# Two Helices on an Acyl Carrier Protein: A Binder Worked Round by Round

Target, an acyl carrier protein from Lentzea: MTEPVHDNEAPALTVVVQQLARVLEIPADQLSPEDRLAYLPNVDSLRLLDAITAVENMSRVKLSEDDLVTARTVAQLAALVESAKTADAKRDRS

Starting binder, a 91-residue minibinder: NEEEEEEEELTKEELEELKDLERIFKNSFNAIEYKLKEYRFKKRPNAEHLAELYEEFKELKKKLQETKNIKEKMKIYKEMMRIAREFLRSQ

Predicted starting complex, target first:
Amino acid sequence: MTEPVHDNEAPALTVVVQQLARVLEIPADQLSPEDRLAYLPNVDSLRLLDAITAVENMSRVKLSEDDLVTARTVAQLAALVESAKTADAKRDRS
Amino acid sequence: NEEEEEEEELTKEELEELKDLERIFKNSFNAIEYKLKEYRFKKRPNAEHLAELYEEFKELKKKLQETKNIKEKMKIYKEMMRIAREFLRSQ
């Protein structure tokens, strides 16, 4: 499986898992895509938003609060990031 | 008058989103208060701005407890997110 336009960026799921593990102070292998964000160990709004900010910076995307409230699982957050990368790529051509 | 907003249909997805937000924000008040006390102790120049954000966050939390309408609660949580993100950027 080749992704010819994905140049040097890690997959959004990988970045999300790494940043969640960092802010929650747990091993990354304890996180699954199906995990509900609200039920992760040690979670609170500041830690979660810190991870989201780091993901935004690393992926060079911006995630609105309107979108963020719809992401209930780790995988859903990663899907928001991937979707935002596609939208930002189109704007970068202007 | 608040009861008229209960006439809007509630989806299971919206209720689950709300429950998750309630859990996520449950402990945020204590975390923000702790950081604010630390910043005032250290006499950081941005402590007054952070205190203003904290007061706004507190007022939104009170409004949230008085609000029944799901759409209004979601607006309040989105604003609480905005303030928390500004708090993080300002520290």
């Amino acid at each position: 499986m080749t992704e010819p336009v994905h140049d040097n960026e890690a997959p959004a799921l990988t970045v999300v898992v790494q940043q969640l593990a960092r802010v929650l102070e747990i091993p990354a292998d304890q996180l699954s895509p199906e995990d509900r964000l609200a039920y992760l160990p040690n979670v609170d709004s500041l830690r979660l938003l810190d991870a989201i900010t780091a993901v935004e910076n690393m992926s060079r995307v911006k995630l609105s609060e309107d979108d963020l409230v719809t992401a209930r699982t780790v995988a859903q957050l990663a899907a928001l990031v991937e979707s935002a990368k596609t939208a930002d790529a189109k704007r970068d051509r202007s | 008058n608040e009861e008229e907003e209960e006439e809007e249909e509630l989806t299971k997805e919206e209720l689950e989103e709300l429950k998750d937000l309630e859990r996520i924000f449950k402990n945020s008040f204590n975390a923000i208060e702790y950081k604010l006390k630390e910043y005032r102790f250290k006499k950081r120049p941005n402590a007054e701005h952070l205190a203003e954000l904290y007061e706004e966050f507190k007022e939104l939390k009170k409004k949230l407890q008085e609000t029944k309408n799901i759409k209004e609660k979601m607006k309040i949580y989105k604003e609480m997110m905005r303030i928390a993100r500004e708090f993080l950027r300002s520290q």

## The site

Structures and outcomes here are computed, not measured: each effect on binding is judged from a predicted complex and how its interface scores. Whether any of these designs binds is unknown.

The binder meets the target through its helices 2 and 4. At one end of helix 2, the binder's Glu16, Glu17 and Asp20 lie near the target's Arg72, and Asp20 also forms a salt bridge with the target's Arg36. Farther along, Arg23, Ile24 and Ser28 reach the target's Ala38, Tyr39 and Ser45. On helix 4, the binder's Lys78 and Arg85 face the acidic target residues Asp66, Glu65 and Glu56, while Met74, Met81 and Leu88 supply greasy contacts. Each round edits the working design, the best so far.

## Leu46 and the Glu65 face

Round one makes two edits on helix 2: alanine 31 to lysine and isoleucine 32 to methionine. Ala31 only grazes the target's Leu46, while Ile32 packs against it. The pair ranks higher than the start, and both edits join the working design. Met32 keeps the contact with Leu46. Lys31 comes close to the target's Arg47, a like charge, so these contacts leave the predicted gain unexplained.

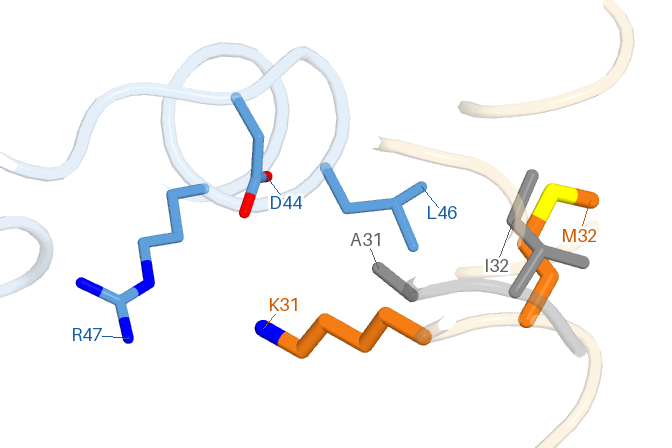
Alanine 31 to lysine and isoleucine 32 to methionine near the target's Asp44, Leu46 and Arg47, with old side chains gray, new ones orange and target residues blue. The close-ups each come from a single predicted structure, whose polar contacts are dashed; the text follows the consensus of the predictions, so the two can differ.

Round two pairs leucine 21 to methionine with methionine 81 to lysine. Leu21 packs on the target's Val69; Met81 packs on Leu49, Glu65 and Leu68. This version ranks far lower, and the working design stands. Met21 still meets Val69, but Lys81 keeps only Glu65. A charged side chain probably suits the greasy surface of Leu49 and Leu68 poorly, though the two edits are not separated.

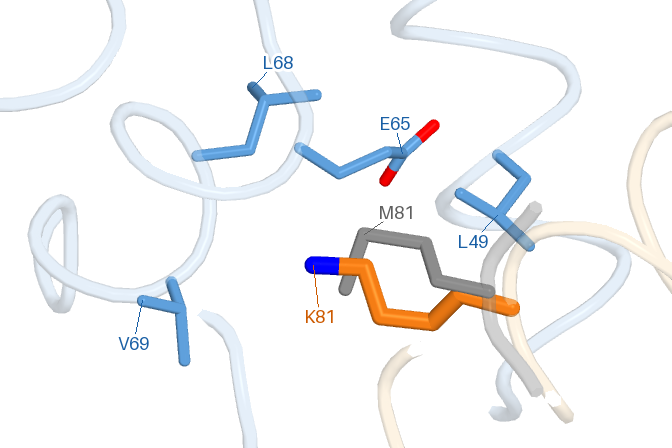
Methionine 81 to lysine, with the target's Leu49, Glu65, Leu68 and Val69.

Round three combines tyrosine 54 to leucine, methionine 81 to isoleucine and arginine 85 to lysine. Tyr54, on helix 3, has no steady target contact. Arg85 packs on the target's Leu49, forms salt bridges with Glu56 and Glu65, and hydrogen-bonds to the backbone of Leu63. The trio is predicted to be advantageous, and all three edits are carried forward. Ile81 holds Leu49 and Glu65; Lys85 keeps Leu49 and the Glu56 bridge. The contacts are fewer, so they do not account for the gain, and no single edit can claim it.

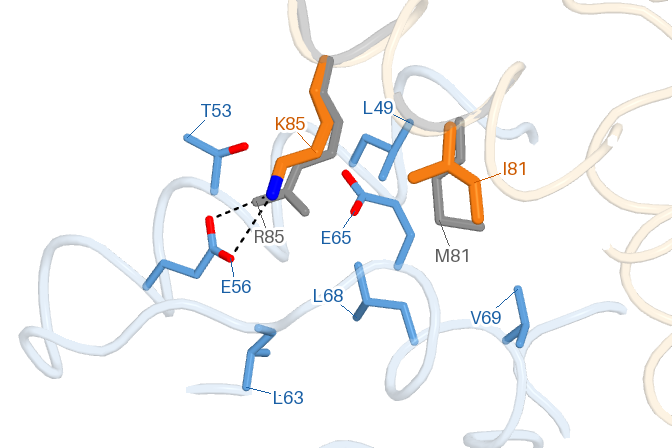
Arginine 85 to lysine and methionine 81 to isoleucine, among the target's Leu49, Thr53, Glu56, Leu63, Glu65, Leu68 and Val69.

## The Ser45, Leu46 and Leu49 surface

Round four edits isoleucine 24 to valine, alanine 84 to methionine and leucine 88 to lysine. Ile24 packs on the target's Ala38, Ser45 and Leu48 and shares a backbone hydrogen bond with Ser45. Ala84 hardly meets Leu46 and Leu49, whereas Leu88 packs on both. Predicted binding is weaker, and none of the three is kept. Val24 preserves its contacts, and Met84 gains some with Ser45, Leu46 and Leu49. Lys88 loses Leu46 but forms a salt bridge with Asp50; that new charge may not repay the lost greasy contact.

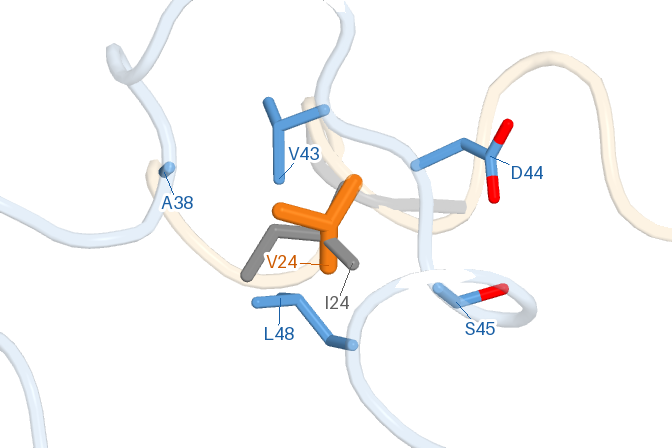
Isoleucine 24 to valine beside the target's Ala38, Val43, Asp44, Ser45 and Leu48.

Round five brings glutamate 13 to glutamine, glutamate 16 to serine and alanine 84 to glutamine. Glu13 has no steady contact, Glu16 packs on the target's Arg72, and Ala84 lies lightly against Leu46 and Leu49. The set is predicted to be tolerated, ranking level with the working design, which stays as it was. Ser16 hydrogen-bonds to Arg72, and Gln84 hydrogen-bonds to Ser45 while packing on both leucines. Glu17 loses its contact with Arg72. Polar side chains seem acceptable at these edges.

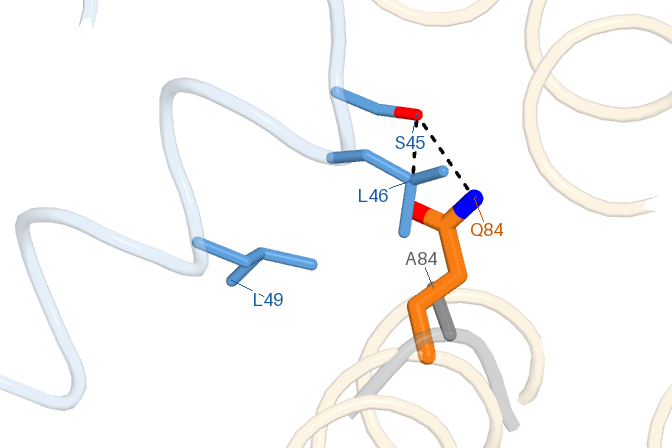
Alanine 84 to glutamine, with the target's Ser45, Leu46 and Leu49.

## The arginine end

Round six edits aspartate 20 to glutamine and arginine 23 to phenylalanine. Asp20 now forms salt bridges with the target's Arg36 and Arg72 and packs on Ala38. Arg23 packs on Ala38 and Tyr39, and its side chain hydrogen-bonds to the backbone of Ala38. The result is a large predicted loss, and neither edit is kept. Gln20 touches Ala38 and Arg72 and bonds to the backbone of Ala71, but both salt bridges vanish. Phe23 still packs, without the hydrogen bond. Losing the negative charge between two arginines is a likely part of the cost.

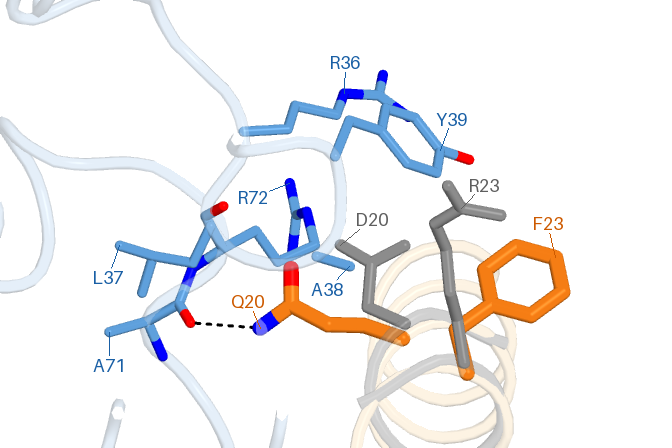
Aspartate 20 to glutamine and arginine 23 to phenylalanine, near the target's Arg36, Leu37, Ala38, Tyr39, Ala71 and Arg72.

Round seven changes glutamate 17 to arginine, phenylalanine 25 to alanine and leucine 88 to phenylalanine. Glu17 packs on the target's Val69, Thr70 and Arg72, Phe25 on Ser45, and Leu88 on Leu46 and Leu49. This one ranks far lower, and the working design is unchanged. Arg17 retains only Arg72, Ala25 touches nothing steadily, and Phe88 shifts to Asp50. The binder's Asn27 and Ser28 pick up bonds to the target's backbone, but Ile24 loses its own and Lys85 its Glu56 bridge. Lost greasy contact probably contributes.

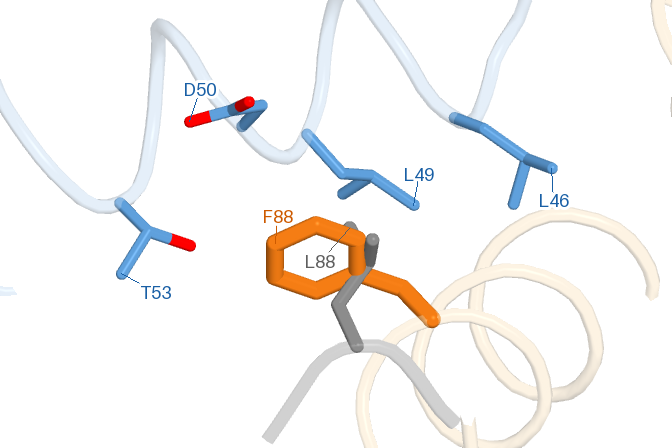
Leucine 88 to phenylalanine, with the target's Leu46, Leu49, Asp50 and Thr53.

Round eight makes glutamate 17 to arginine, aspartate 20 to arginine and isoleucine 81 to leucine. The old residues are the Glu17 that packs on Val69, Thr70 and Arg72, the Asp20 that bridges the target's two arginines, and the Ile81 that packs on Leu49 and Glu65. The trio ranks lower and is dropped. Arg17 keeps only Thr70. Arg20 bonds to the backbone of Val69 but sits near Arg72, and Leu81 holds the same contacts as Ile81. Positive charge beside positive charge is a plausible reason.

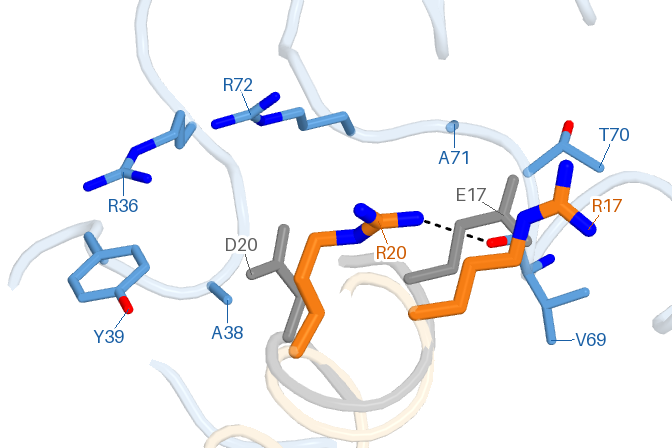
Aspartate 20 to arginine and glutamate 17 to arginine, with the target's Arg36, Ala38, Tyr39, Val69, Thr70, Ala71 and Arg72.

## Asp44 and Asp66

Round nine trims two side chains: serine 28 to alanine and lysine 31 to alanine. Ser28 hydrogen-bonds to the target's Ser45, and Lys31 forms a salt bridge with Asp44 while lying near Arg47. The prediction barely moves, and the working design keeps its serine and lysine. Ala28 just brushes Ser45, and Ala31 packs on Leu46. Neither polar contact appears essential; for Lys31, the nearby Arg47 may offset the attraction to Asp44.

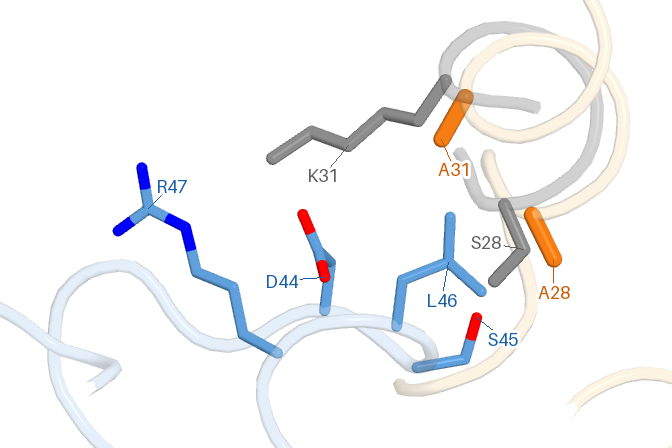
Lysine 31 to alanine and serine 28 to alanine, beside the target's Asp44, Ser45, Leu46 and Arg47.

Round ten edits glutamate 17 to serine, lysine 31 to tyrosine and lysine 78 to tyrosine. Glu17 and Lys31 have the contacts already described; Lys78 packs on the target's Glu65, Asp66 and Val69 and forms a salt bridge with Asp66. Predicted binding is far weaker, and nothing is carried forward. Ser17 scarcely reaches Val69 and Arg72, Tyr31 packs on Leu46, and Tyr78 keeps its packing but not its bridge. Asp20 also loses its bridge to Arg72. The missing positive charge at 78 is a reasonable suspect.

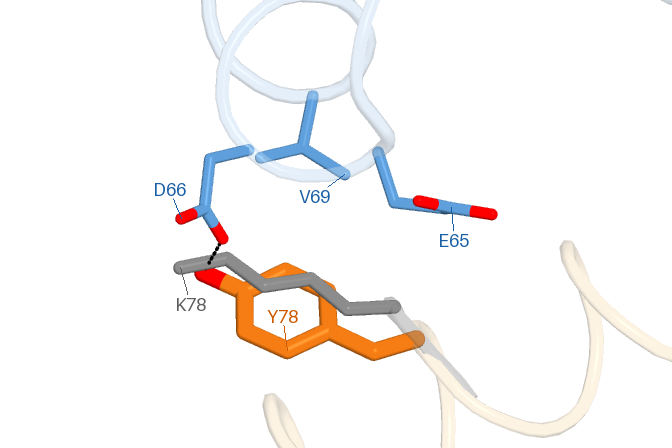
Lysine 78 to tyrosine, facing the target's Glu65, Asp66 and Val69.

## Between Arg72 and Glu65

Round eleven tries glutamate 17 to phenylalanine, arginine 23 to glutamine and arginine 82 to tryptophan. Glu17 and Arg23 contact the target as before, and Arg82 only skims Glu65. The combination ranks lower and is set aside. Phe17 keeps all three of its neighbors, Gln23 packs on Ala38 and Tyr39 without the backbone bond, and Trp82 packs on Glu65. The lost hydrogen bond at 23 may matter, but the edits are not isolated.

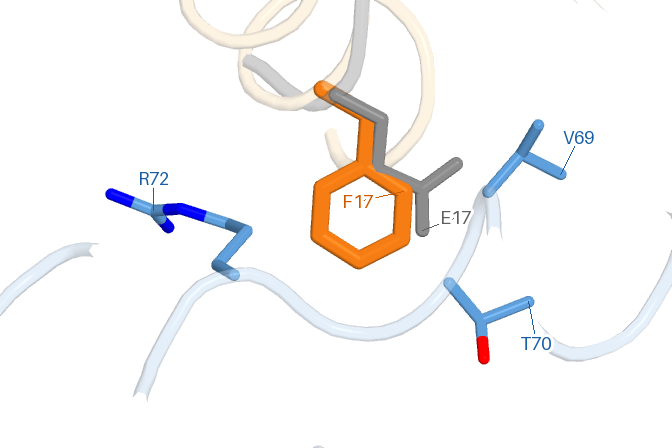
Glutamate 17 to phenylalanine, with the target's Val69, Thr70 and Arg72.

Round twelve takes glutamate 17 to methionine, lysine 78 to leucine and isoleucine 81 to phenylalanine. Glu17 spans Val69 to Arg72, Lys78 bridges Asp66, and Ile81 packs on Leu49 and Glu65. The set is predicted to be strongly damaging, and the working design stays. Met17 keeps only Thr70, Leu78 loses the bridge and Val69, and Phe81 meets Leu49 and Val69. Elsewhere, Leu21 loses Val69 and Leu88 loses Leu46. Again, an uncharged residue facing Asp66 probably costs something.

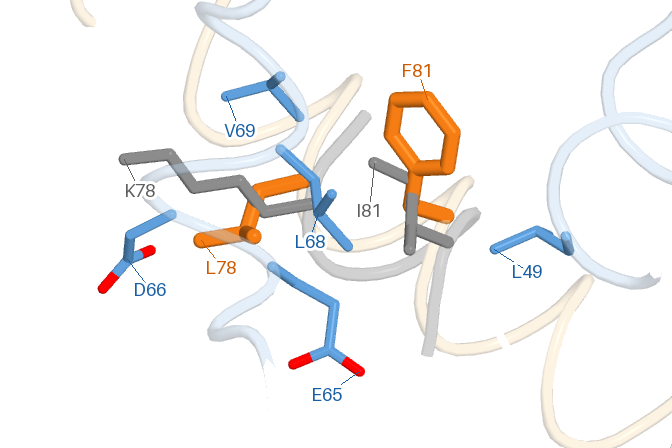
Lysine 78 to leucine and isoleucine 81 to phenylalanine, near the target's Leu49, Glu65, Asp66, Leu68 and Val69.

Round thirteen pairs glutamate 17 to alanine with isoleucine 24 to valine. Glu17 packs on Val69, Thr70 and Arg72; Ile24 packs on Ala38, Ser45 and Leu48. The pair ranks about even, so the working design is not replaced. Ala17 leaves only faint contact with Val69 and Arg72, while Val24 keeps everything Ile24 had. Valine is similar enough in size and greasiness to serve here, which suggests that round four's loss came mainly from its other edits.

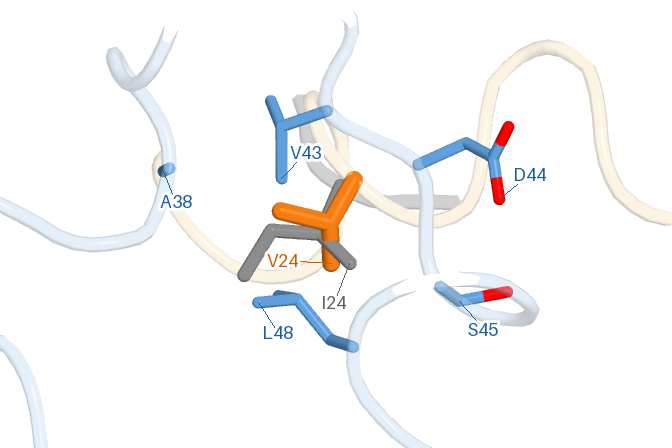
Isoleucine 24 to valine, shown with the target's Ala38, Val43, Asp44, Ser45 and Leu48.

Round fourteen makes glutamate 17 to glutamine and lysine 31 to glutamate. Glu17 has its usual three neighbors, and Lys31 its bridge to Asp44. There is no clear predicted change, and both original residues stay. Gln17 packs on Arg72 alone, and Glu31 sits near Asp44, a like charge. The contacts do not explain why that reversal costs nothing, though they fit a position with little influence.

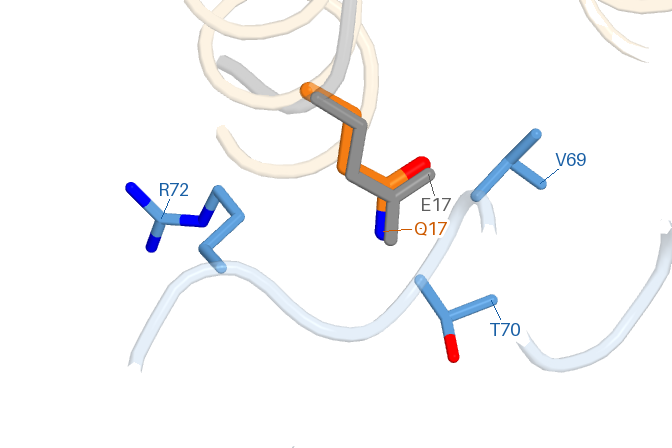
Glutamate 17 to glutamine, with the target's Val69, Thr70 and Arg72.

## Along helix 2

Round fifteen edits glutamate 13 to isoleucine, leucine 21 to proline and arginine 23 to threonine. Glu13 touches nothing steadily, Leu21 packs on Val69, and Arg23 holds Ala38 and Tyr39. The trio ranks far lower and is rejected. The predicted complex is too uncertain for any new contacts to be read. Proline tends to disrupt a helix, so it is a natural suspect, but the edits are not separated.

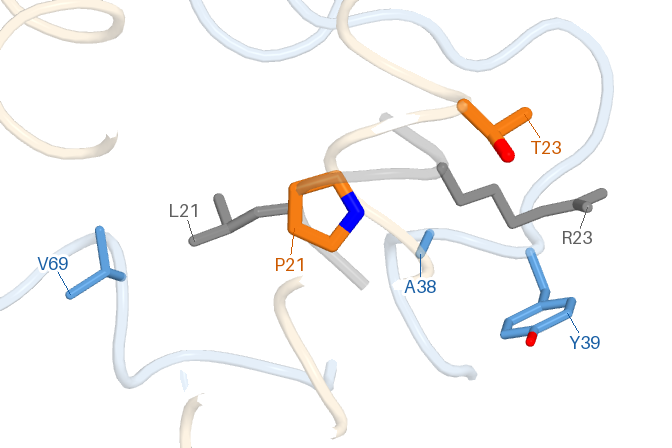
Arginine 23 to threonine and leucine 21 to proline, the variant laid onto the earlier design's pose, with the target's Ala38, Tyr39 and Val69.

Round sixteen changes glutamate 17 to tyrosine and lysine 85 to leucine. Glu17 packs on Val69, Thr70 and Arg72; Lys85 packs on Leu49 and bridges Glu56. A large predicted loss follows, and neither edit survives. Tyr17 holds Thr70 and Arg72, and Leu85 keeps Leu49 without the bridge. The binder's Arg89 forms a salt bridge with Glu56 instead, evidently not enough to compensate for the pair.

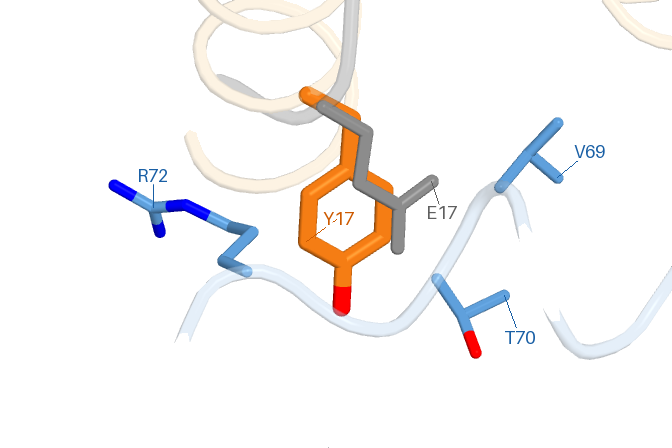
Glutamate 17 to tyrosine, beside the target's Val69, Thr70 and Arg72.

Round seventeen joins glutamate 17 to alanine with arginine 82 to lysine. Glu17 has its three neighbors, and Arg82 skims Glu65. The pair is predicted to be tolerated, with no improvement to carry forward. Ala17 retains Arg72, and Lys82 packs on Glu65. Keeping the positive charge at 82 probably makes that swap mild.

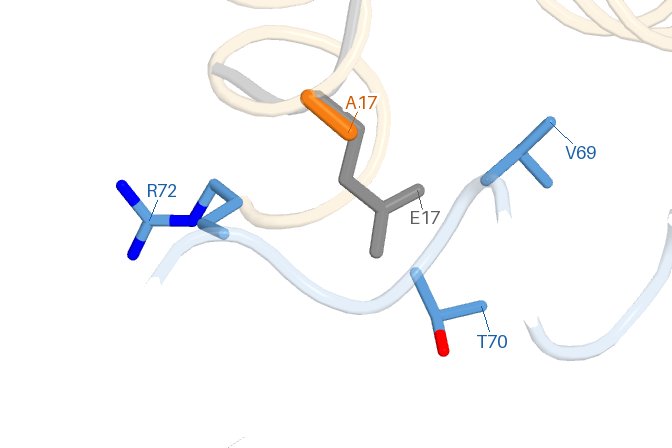
Glutamate 17 to alanine, with the target's Val69, Thr70 and Arg72.

Round eighteen edits glutamate 16 to aspartate and glutamate 17 to phenylalanine. Glu16 packs on Arg72, and Glu17 on Val69, Thr70 and Arg72. The result is a predicted loss, and the working design stands. Asp16 gains a salt bridge with Arg72, and Phe17 adds Ala71 to its neighbors. More contacts accompany a lower rank, so the contacts do not explain it.

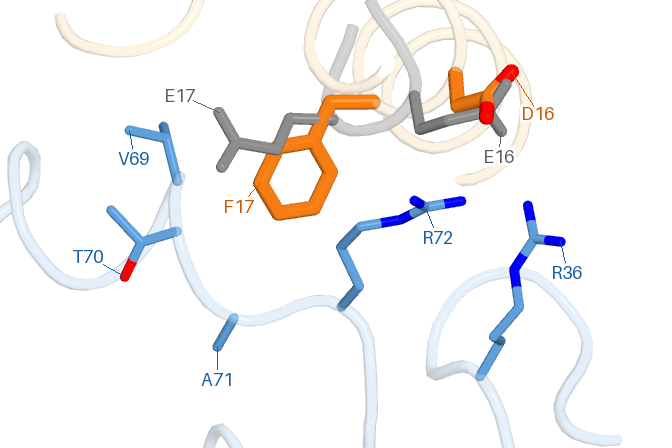
Glutamate 17 to phenylalanine and glutamate 16 to aspartate, with the target's Arg36, Val69, Thr70, Ala71 and Arg72.

## The final complex and what the site wants

The best design overall is the one from round three, with Lys31, Met32, Leu54, Ile81 and Lys85. It is predicted to rank far above the start: NEEEEEEEELTKEELEELKDLERIFKNSFNKMEYKLKEYRFKKRPNAEHLAELLEEFKELKKKLQETKNIKEKMKIYKEMIRIAKEFLRSQ

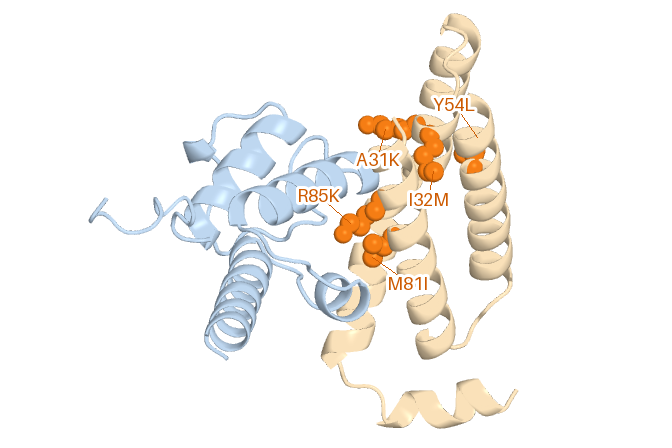
The whole final complex, target pale blue and binder pale orange, with the side chains that differ from the start as orange spheres.

The predictions favor a binder with charge matched at both ends and greasy side chains between. On helix 2, they favor an acid at 20, facing the target's Arg36 and Arg72, and arginine at 23, against Ala38 and Tyr39; every replacement tried at either position was in a losing round. Leucine at 21 suits Val69, and isoleucine or valine suits 24. On helix 4, they favor lysine at 78 for Asp66 and at 85 for Glu56, with isoleucine at 81 and leucine at 88 over the Leu46 and Leu49 surface.

Other positions are forgiving. Alanine or glutamine passes at 17, alanine at 28, alanine or glutamate at 31, glutamine at 84 and lysine at 82, at least in the pairings tried.

What to avoid is less certain, because losing edits always came in company. The predictions advise against arginine at 20, uncharged residues at 78, lysine at 81 or 88, and proline within helix 2. They also give reason for caution with aromatic residues at 17: phenylalanine lost with two different sets of partners, and tyrosine lost once, even though most of the contacts remained. Touching more of the target is not, by itself, a predicted gain.